# A nanobody against a fungal profilin: substitutions at the interface

One lysine gives this site its character: it sits on a strand of the target among mostly greasy neighbours, and it offers a binder a rare chance to pair charges. The target is profilin from Helotiales, an order of fungi; profilins are small proteins best known for binding actin. The binder is a nanobody, a single antibody domain, and both chains are numbered sequentially as shown.

Target sequence: MKEVVSALSGQVDKLYAEGLHVAGERYVVTKAEGRSVYARKGKEGVVIVKTTQAVLVAHYGEGAIAGNAATTVEQLADYLINLGY
Starting binder: QVQLQESGGGLVQAGGSLRLSCAASGSSESFKSMGWYRQAPGKQRELVAHSLSEFILLYADSVKGRFTISRDNAKNTVYLQMNSLKPEDTAVYYCNADVPGLGSGGGEYWGQGTQVTVSS

Structure prediction before any mutation:
């Protein structure tokens, strides 16, 4: 979670260089811009999206296409923002 | 009947850590979602963190990077690891859970709350 806070505060270069660590495992960052951070470890990945008052963290595994997972979480983030989150 | 039991609250100095637990009982079904909310004196109850599913977690902006929600579905238990605590985290922390079901058997449940006090 500390690395998510760093990305949201504009320290994205370090995330691209060092990766995102989740539960002690390193994920390679594939996008870190705007409200969103995407990262992968093999066929698994994480999608992190900030809303107005909250942060969504989703982990996807095999059987999910990374683009579809990201789209789903981005749409959920939009929904939460419309509810005031 | 479904019951939620919080534990782990207490008094801690700023910068310290606490781990809250919420065990759910009285349901034969795994919970759909479980989470933590808090209410400070004179304020409305607010989101802290919620496990929307085993794959999707939601954190309030005020606690991101400091708090971590996790769950143990085998024990119907949700945890909140609270690190780098600040005086503004002082509140009663409530567990919330959705129990699947049709009709009046399913729904939203709340625990009794556990006090967290962070001194400066």
């Amino acid at each position: 979670m500390k690395e998510v806070v760093s990305a949201l505060s504009g320290q994205v270069d370090k995330l691209y260089a060092e990766g995102l660590h989740v539960a002690g495992e390193r994920y390679v960052v594939t996008k870190a811009e705007g409200r969103s951070v995407y990262a992968r470890k093999g066929k698994e990945g994480v999608v992190i999206v900030k809303t107005t008052q909250a942060v969504l963290v989703a982990h996807y595994g095999e059987g999910a296409i990374a683009g579809n997972a990201a789209t789903t979480v981005e749409q959920l983030a939009d929904y939460l923002i419309n509810l005031g989150y | 009947q479904v019951q939620l039991q919080e534990s782990g609250g207490g008094l801690v100095q700023a910068g310290g850590s606490l781990r809250l637990s919420c065990a759910a009982s009285g349901s034969s079904e795994s919970f759909k979602s479980m989470g933590w909310y808090r209410q400070a004196p004179g304020k409305q109850r607010e989101l802290v963190a919620h496990s929307l599913s085993e794959f999707i977690l939601l954190y309030a902006d005020s606690v991101k990077g400091r708090f971590t929600i996790s769950r143990d579905n085998a024990k119907n238990t949700v945890y909140l690891q609270m690190n780098s605590l600040k005086p503004e985290d002082t509140a009663v922390y409530y567990c919330n859970a959705d129990v699947p079901g049709l009709g009046s058997g399913g729904g939203e449940y709340w625990g009794q709350g556990t006090q967290v006090t962070v001194s400066s």

The lysine is the target's K50, and the binder's D61 forms a salt bridge with it. Around that pair, the second binding loop (CDR2) and the framework beside it line up with the target strand through backbone hydrogen bonds: F55 to H59, L57 to V57, Y59 to V55 and D61 to Q53. Side chains add greasy contact. The binder's L58 lies against A54, L56 and L80, Y59 against M1 and V57, and L47 against Y85. K64 rests on V5, L8 and V55, though its positive charge sits close to that of K50. Structures and binding outcomes alike are computed predictions, and nothing here has been measured.

1. The first round makes two swaps in CDR2, L to V at position 57 and L to V at position 58. L57 holds the backbone bond to V57 on the target; L58 covers A54, L56 and L80. For the pair, the predicted outcome is a loss of affinity, so the parent sequence stays. The model finds no trustworthy placement for the variant, so no new contacts can be read. Valine is smaller than leucine and may fill the greasy patch less well, but the two swaps are not separated.

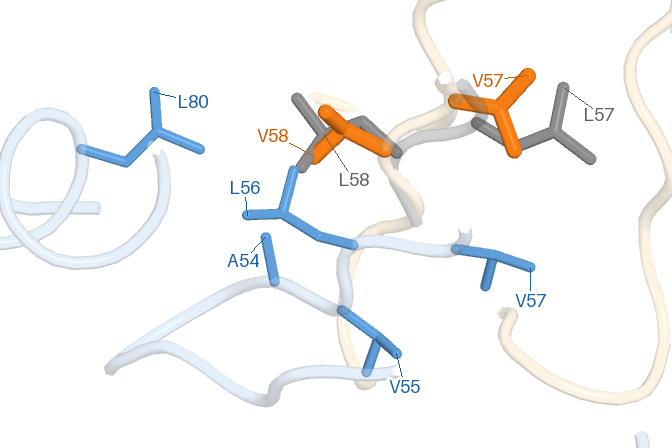
L to V at positions 57 and 58, with old side chains in gray, new ones in orange and target residues A54, V55, L56, V57 and L80 in blue. Only one of the repeated predictions is pictured each time, with dashes for its possible hydrogen bonds; the text follows the consensus of the predictions, so the two can differ.

2. This round combines E to G at position 54, F to G at position 55 and V to E at position 99. F55 bonds through its backbone to H59; E54 in CDR2 and V99 in the third loop (CDR3) have no steady target contact. All told, the triple variant is predicted to bind the target more weakly, and it is set aside. Its pose is not reliable enough to show why, and the loss cannot be assigned to any one swap.

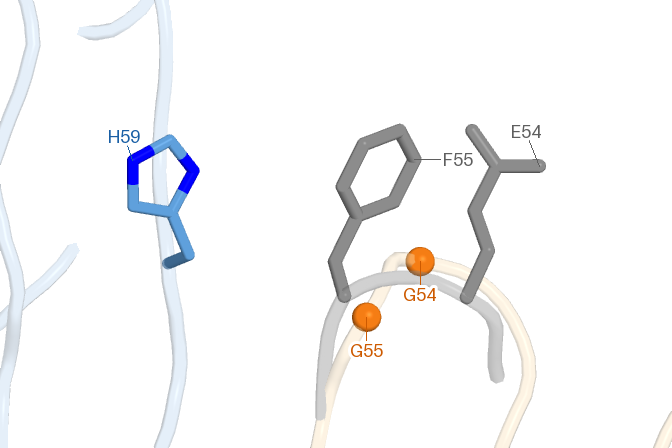
E to G at position 54 and F to G at position 55, laid onto the earlier design's pose, with target residue H59.

3. Three CDR2 swaps come together: F to Q at position 55, I to D at position 56 and Y to I at position 59. F55 pairs with H59, I56 only grazes L56, V57, A58 and L76, and Y59 touches M1 and V57 while bonding to V55. The thing to know about this trio is that it weakens the predicted interaction, leaving the parent sequence unchanged. No dependable pose emerges. A charged aspartate among greasy target residues is one plausible cause, though the others may contribute.

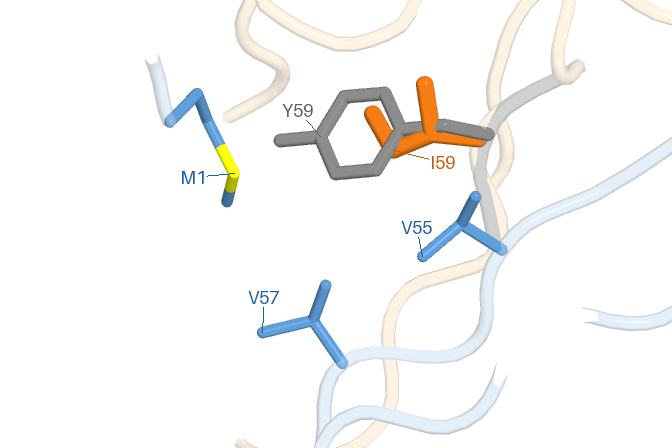
Y to I at position 59, laid onto the earlier design's pose, with target residues M1, V55 and V57.

4. Here L to M at position 58 joins G to L at position 101. L58 lies against A54, L56 and L80, while G101, in CDR3, has no steady contact. Against the parent sequence, the pair is predicted to leave a better binder, and both swaps are carried forward. M58 keeps all three contacts, L101 gains none, and Y59 loses its touch on M1. The listed contacts therefore don't explain the gain, nor do they show which swap earns it.

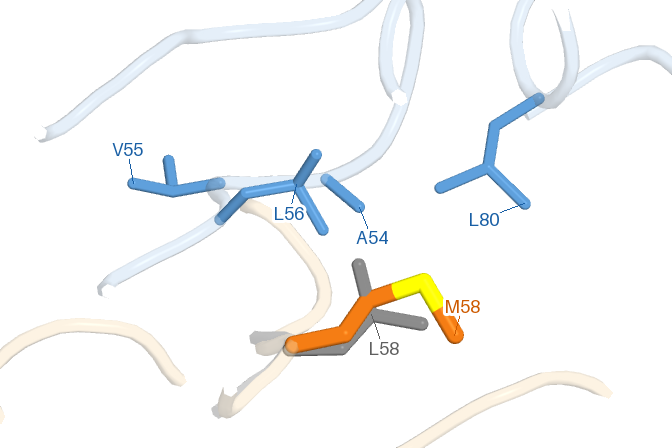
L to M at position 58, with target residues A54, V55, L56 and L80.

5. The next round makes F to G at position 55, M to L at position 58 and V to E at position 99. F55 holds the backbone bond to H59, M58 covers A54, L56 and L80, and V99 has no steady contact. Benchmarked against the parent sequence, this variant ranks far lower for predicted binding, and the parent is kept. The variant cannot be placed with confidence, so the contacts offer no explanation and the blame stays shared.

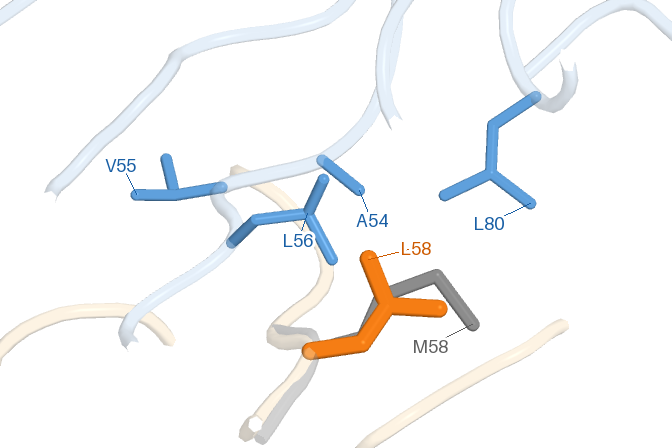
M to L at position 58, with target residues A54, V55, L56 and L80.

6. Two aromatic swaps follow in CDR2: L to Y at position 52 and Y to F at position 59. L52 only brushes L56 and L76; Y59 bonds to V55 through its backbone and rests on V57. Were the binder to take on both, the expected result would be roughly no change in binding, so they are not adopted. Y52 now reaches L76 and L80, and the binder's Y37 meets Y85, but F59 keeps only its backbone bond. Gains and losses may simply offset.

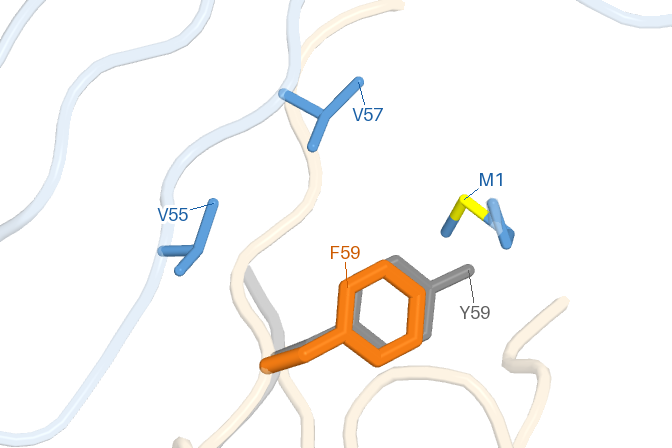
Y to F at position 59, with target residues M1, V55 and V57.

7. This round sets L to K at position 52, L to Y at position 57 and Y to F at position 59. L52 grazes L56 and L76, L57 pairs with the target's V57, and Y59 pairs with V55 and touches V57. The predicted outcome is a loss of affinity, and the parent sequence remains. No settled pose is available. Lysine's charge suits greasy L56 and L76 poorly, which may matter, but the bulkier residue at 57 is an equally open suspect.

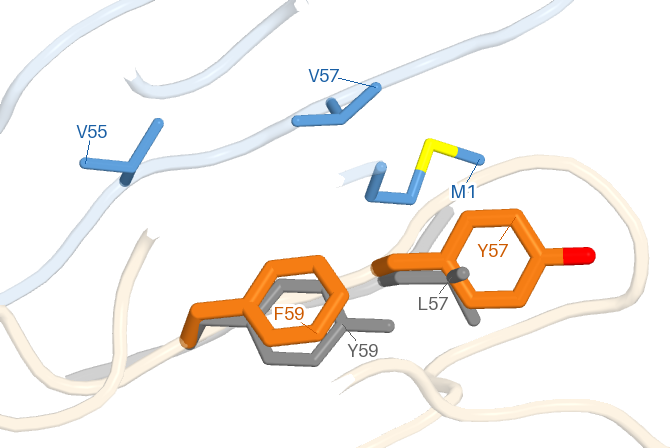
L to Y at position 57 and Y to F at position 59, with target residues M1, V55 and V57.

8. The pair F to G at position 55 and M to L at position 58 now appears without the change at 99. As before, F55 bonds to H59 and M58 covers A54, L56 and L80. All told, the variant is predicted to bind the target far more weakly, so neither swap is kept. Again the model gives no firm placement. The glutamate at 99 is evidently not needed for a large predicted loss, but these two swaps remain entangled.

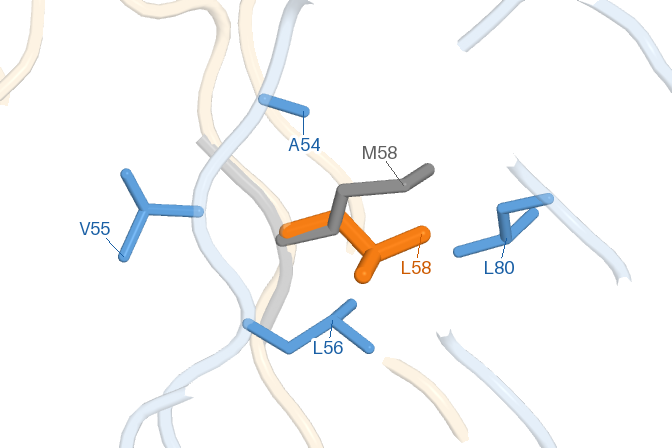
M to L at position 58, laid onto the earlier design's pose, with target residues A54, V55, L56 and L80.

9. A single swap in CDR3 turns P to G at position 100. P100 has no steady contact with the target. The thing to know about this swap is that it greatly strengthens the predicted interaction, and G100 joins the parent sequence. G100 itself still touches nothing, but nearby Y37 gains a hydrogen bond to Y85, L52 settles on L76 and L101 reaches Y79. Glycine is smaller and less rigid than proline, which may let the loop and its neighbours fit better.

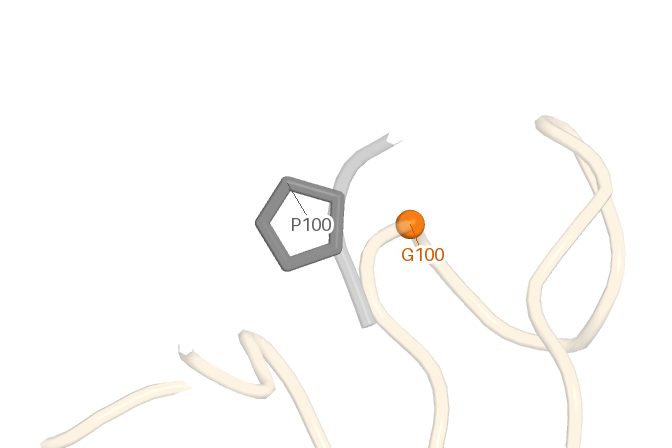
P to G at position 100, with the old binder laid onto the new pose and no target residue close enough to be drawn.

10. Two larger aromatics enter CDR2: L to F at position 57 and Y to W at position 59. L57 contributes its backbone bond to V57; Y59 rests on M1 and bonds to V55. Against the parent sequence, the pair is predicted to leave a poorer binder, and it is dropped. Both backbone bonds survive, W59 adds contact with V57, and I56 gains A58. The contacts thus don't account for the loss, and neither swap can be singled out.

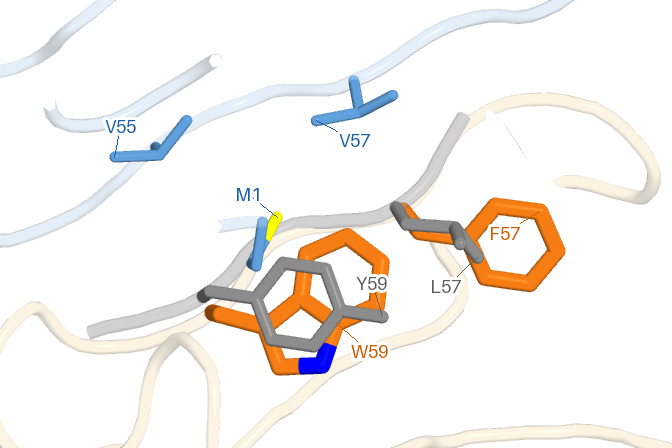
L to F at position 57 and Y to W at position 59, with target residues M1, V55 and V57.

11. F to G at position 55 is now tried alone. F55 has its backbone bond to H59. Benchmarked against the parent sequence, the variant ranks about equally for predicted binding, and F55 is retained. G55 loses the bond and merely skims V57, while neighbouring I56 moves onto L56 and V73. Those new greasy contacts may compensate for what is lost.

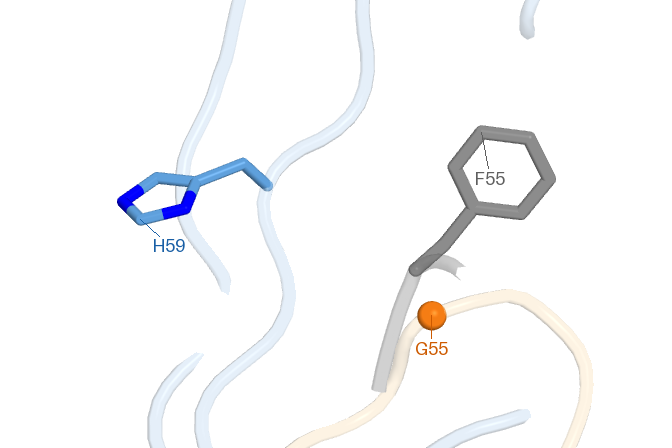
F to G at position 55, with target residue H59.

12. The next swap is L to Q at position 57, where the leucine's listed contact is the backbone bond to V57. Were the binder to take it on, the expected result would be about the same binding, so the parent sequence stands. Q57 keeps the bond, and Y59 gains contact with V57. Since the bond belongs to the backbone, a polar side chain here probably costs little.

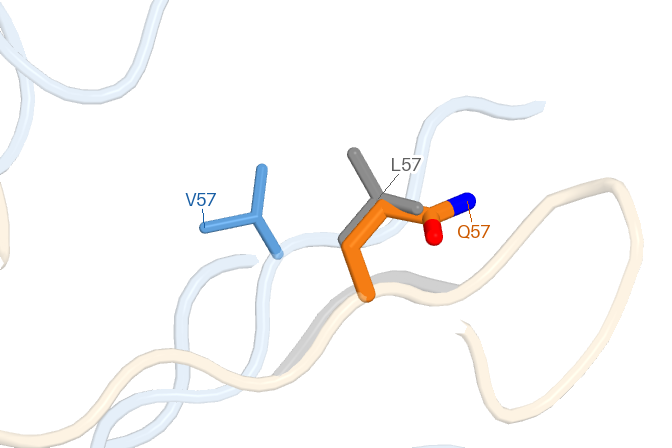
L to Q at position 57, with target residue V57.

13. L to D at position 52 replaces a leucine that rests on L76, a helix residue of the target. The predicted outcome is a large loss of affinity, and L52 stays. The variant has no reliable pose. The likely reason is charge: aspartate has little to gain beside a greasy leucine.

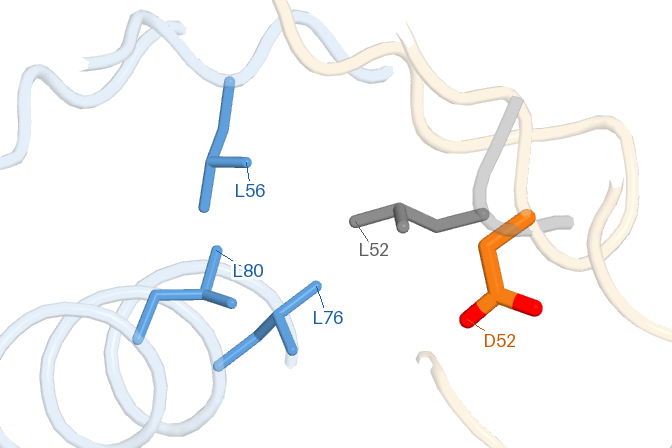
L to D at position 52, with target residues L56, L76 and L80.

14. M to K at position 58 alters the residue that covers A54, L56 and L80. All told, the variant is predicted to bind the target far more weakly, and M58 is kept. No trusted placement is found. A positive charge is probably a poor match for those three greasy residues.

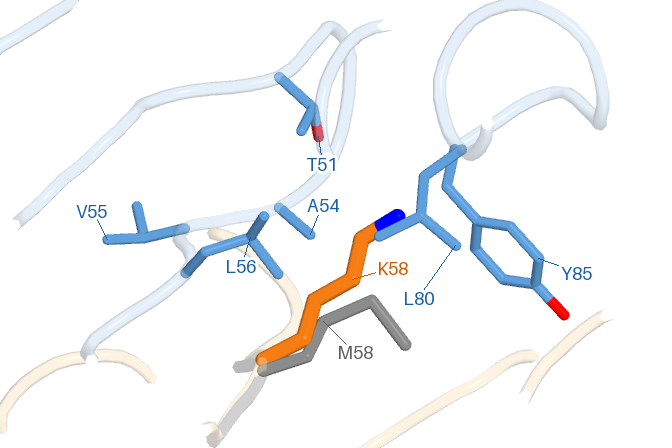
M to K at position 58, laid onto the earlier design's pose, with target residues T51, A54, V55, L56, L80 and Y85.

15. Three swaps are spread over the three loops: S to I at position 28, F to Y at position 55 and L to I at position 102. S28 has no steady contact, F55 pairs with H59, and L102 lightly meets L80 and Y85. The thing to know about this trio is that it strengthens the predicted interaction, and all three are carried forward. Y55 keeps its bond and now lies against A64 and I65. I102 bonds to Y79 through its backbone and sits firmly on L80 and Y85; I28 touches nothing. The added contacts at 55 and 102 plausibly help, but their shares are unknown.

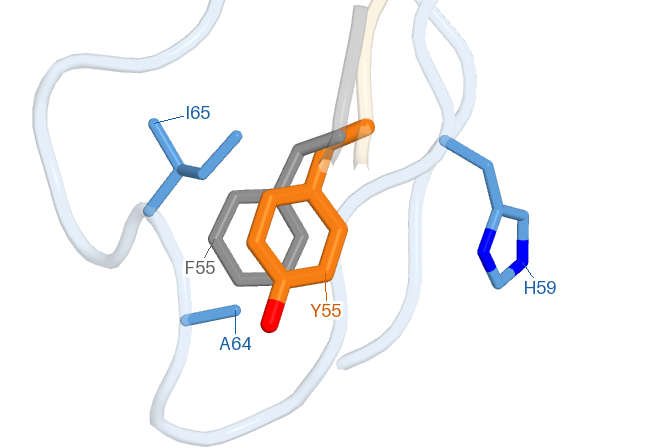
F to Y at position 55, with target residues H59, A64 and I65.

16. I to E at position 102 changes the residue that bonds to Y79 and rests on L80 and Y85. Against the parent sequence, the swap is predicted to leave a far poorer binder, and I102 remains. E102 has no steady contact. Y37 also loses its bond to Y85, and L52 and L101 both come away from L76. A negative charge probably sits badly in this greasy spot.

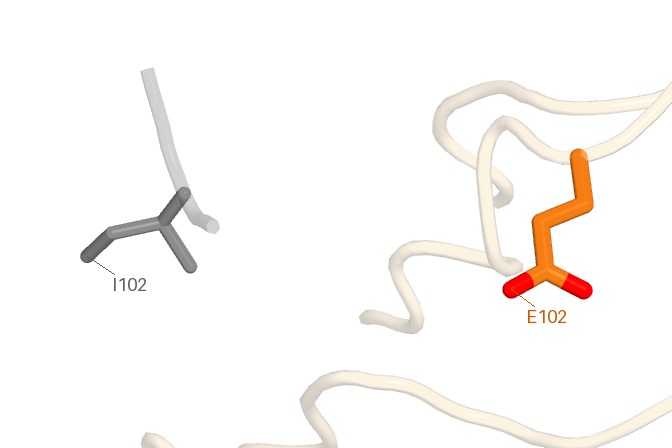
I to E at position 102, with the old binder laid onto the new pose and no target residue close enough to be drawn.

The best design overall is therefore the parent sequence as it stands after round 15. It differs from the start by I28, Y55, M58, G100, L101 and I102, and is predicted to bind far better, through an interface modelled with moderate confidence.

Final binder: QVQLQESGGGLVQAGGSLRLSCAASGSIESFKSMGWYRQAPGKQRELVAHSLSEYILMYADSVKGRFTISRDNAKNTVYLQMNSLKPEDTAVYYCNADVGLIGSGGGEYWGQGTQVTVSS

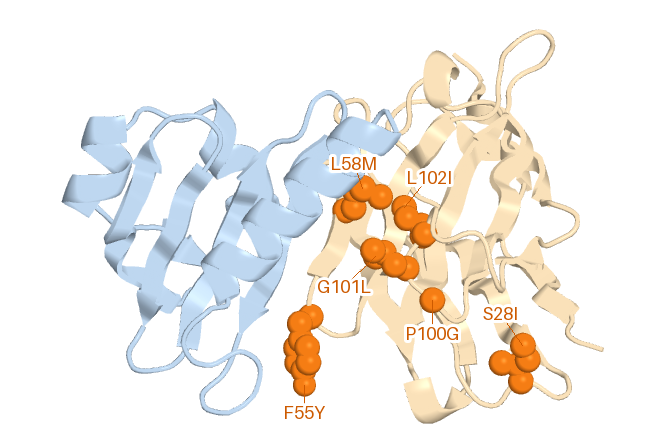
The whole final complex, with the target in pale blue, the binder in pale orange and the side chains that differ from the start as orange spheres.

What this target wants, on these predictions, is a strand-like CDR2 backed by greasy side chains. Positions 55, 57, 59 and 61 pair with H59, V57, V55 and Q53, and D61 also answers the charge of K50. At 57 the backbone seems to matter more than the side chain: glutamine is tolerated, while valine, tyrosine and phenylalanine appear only in losing combinations. At 55 glycine alone is neutral, and tyrosine belongs to a winning trio. At 59 tyrosine remains the safest choice, though no replacement was tested alone.

The greasy positions are clearer. Position 58 should be uncharged and able to cover A54, L56 and L80; methionine is favored, though its edge over leucine is never isolated. Position 52 should suit L76, so leucine fits and aspartate does not. Position 102 favors isoleucine against L80 and Y85, and glutamate there is strongly disfavored. Glycine at 100 helps without touching the target, a reminder that loop shape can count as much as contact. Above all, the predictions advise against placing charge at 52, 58 or 102.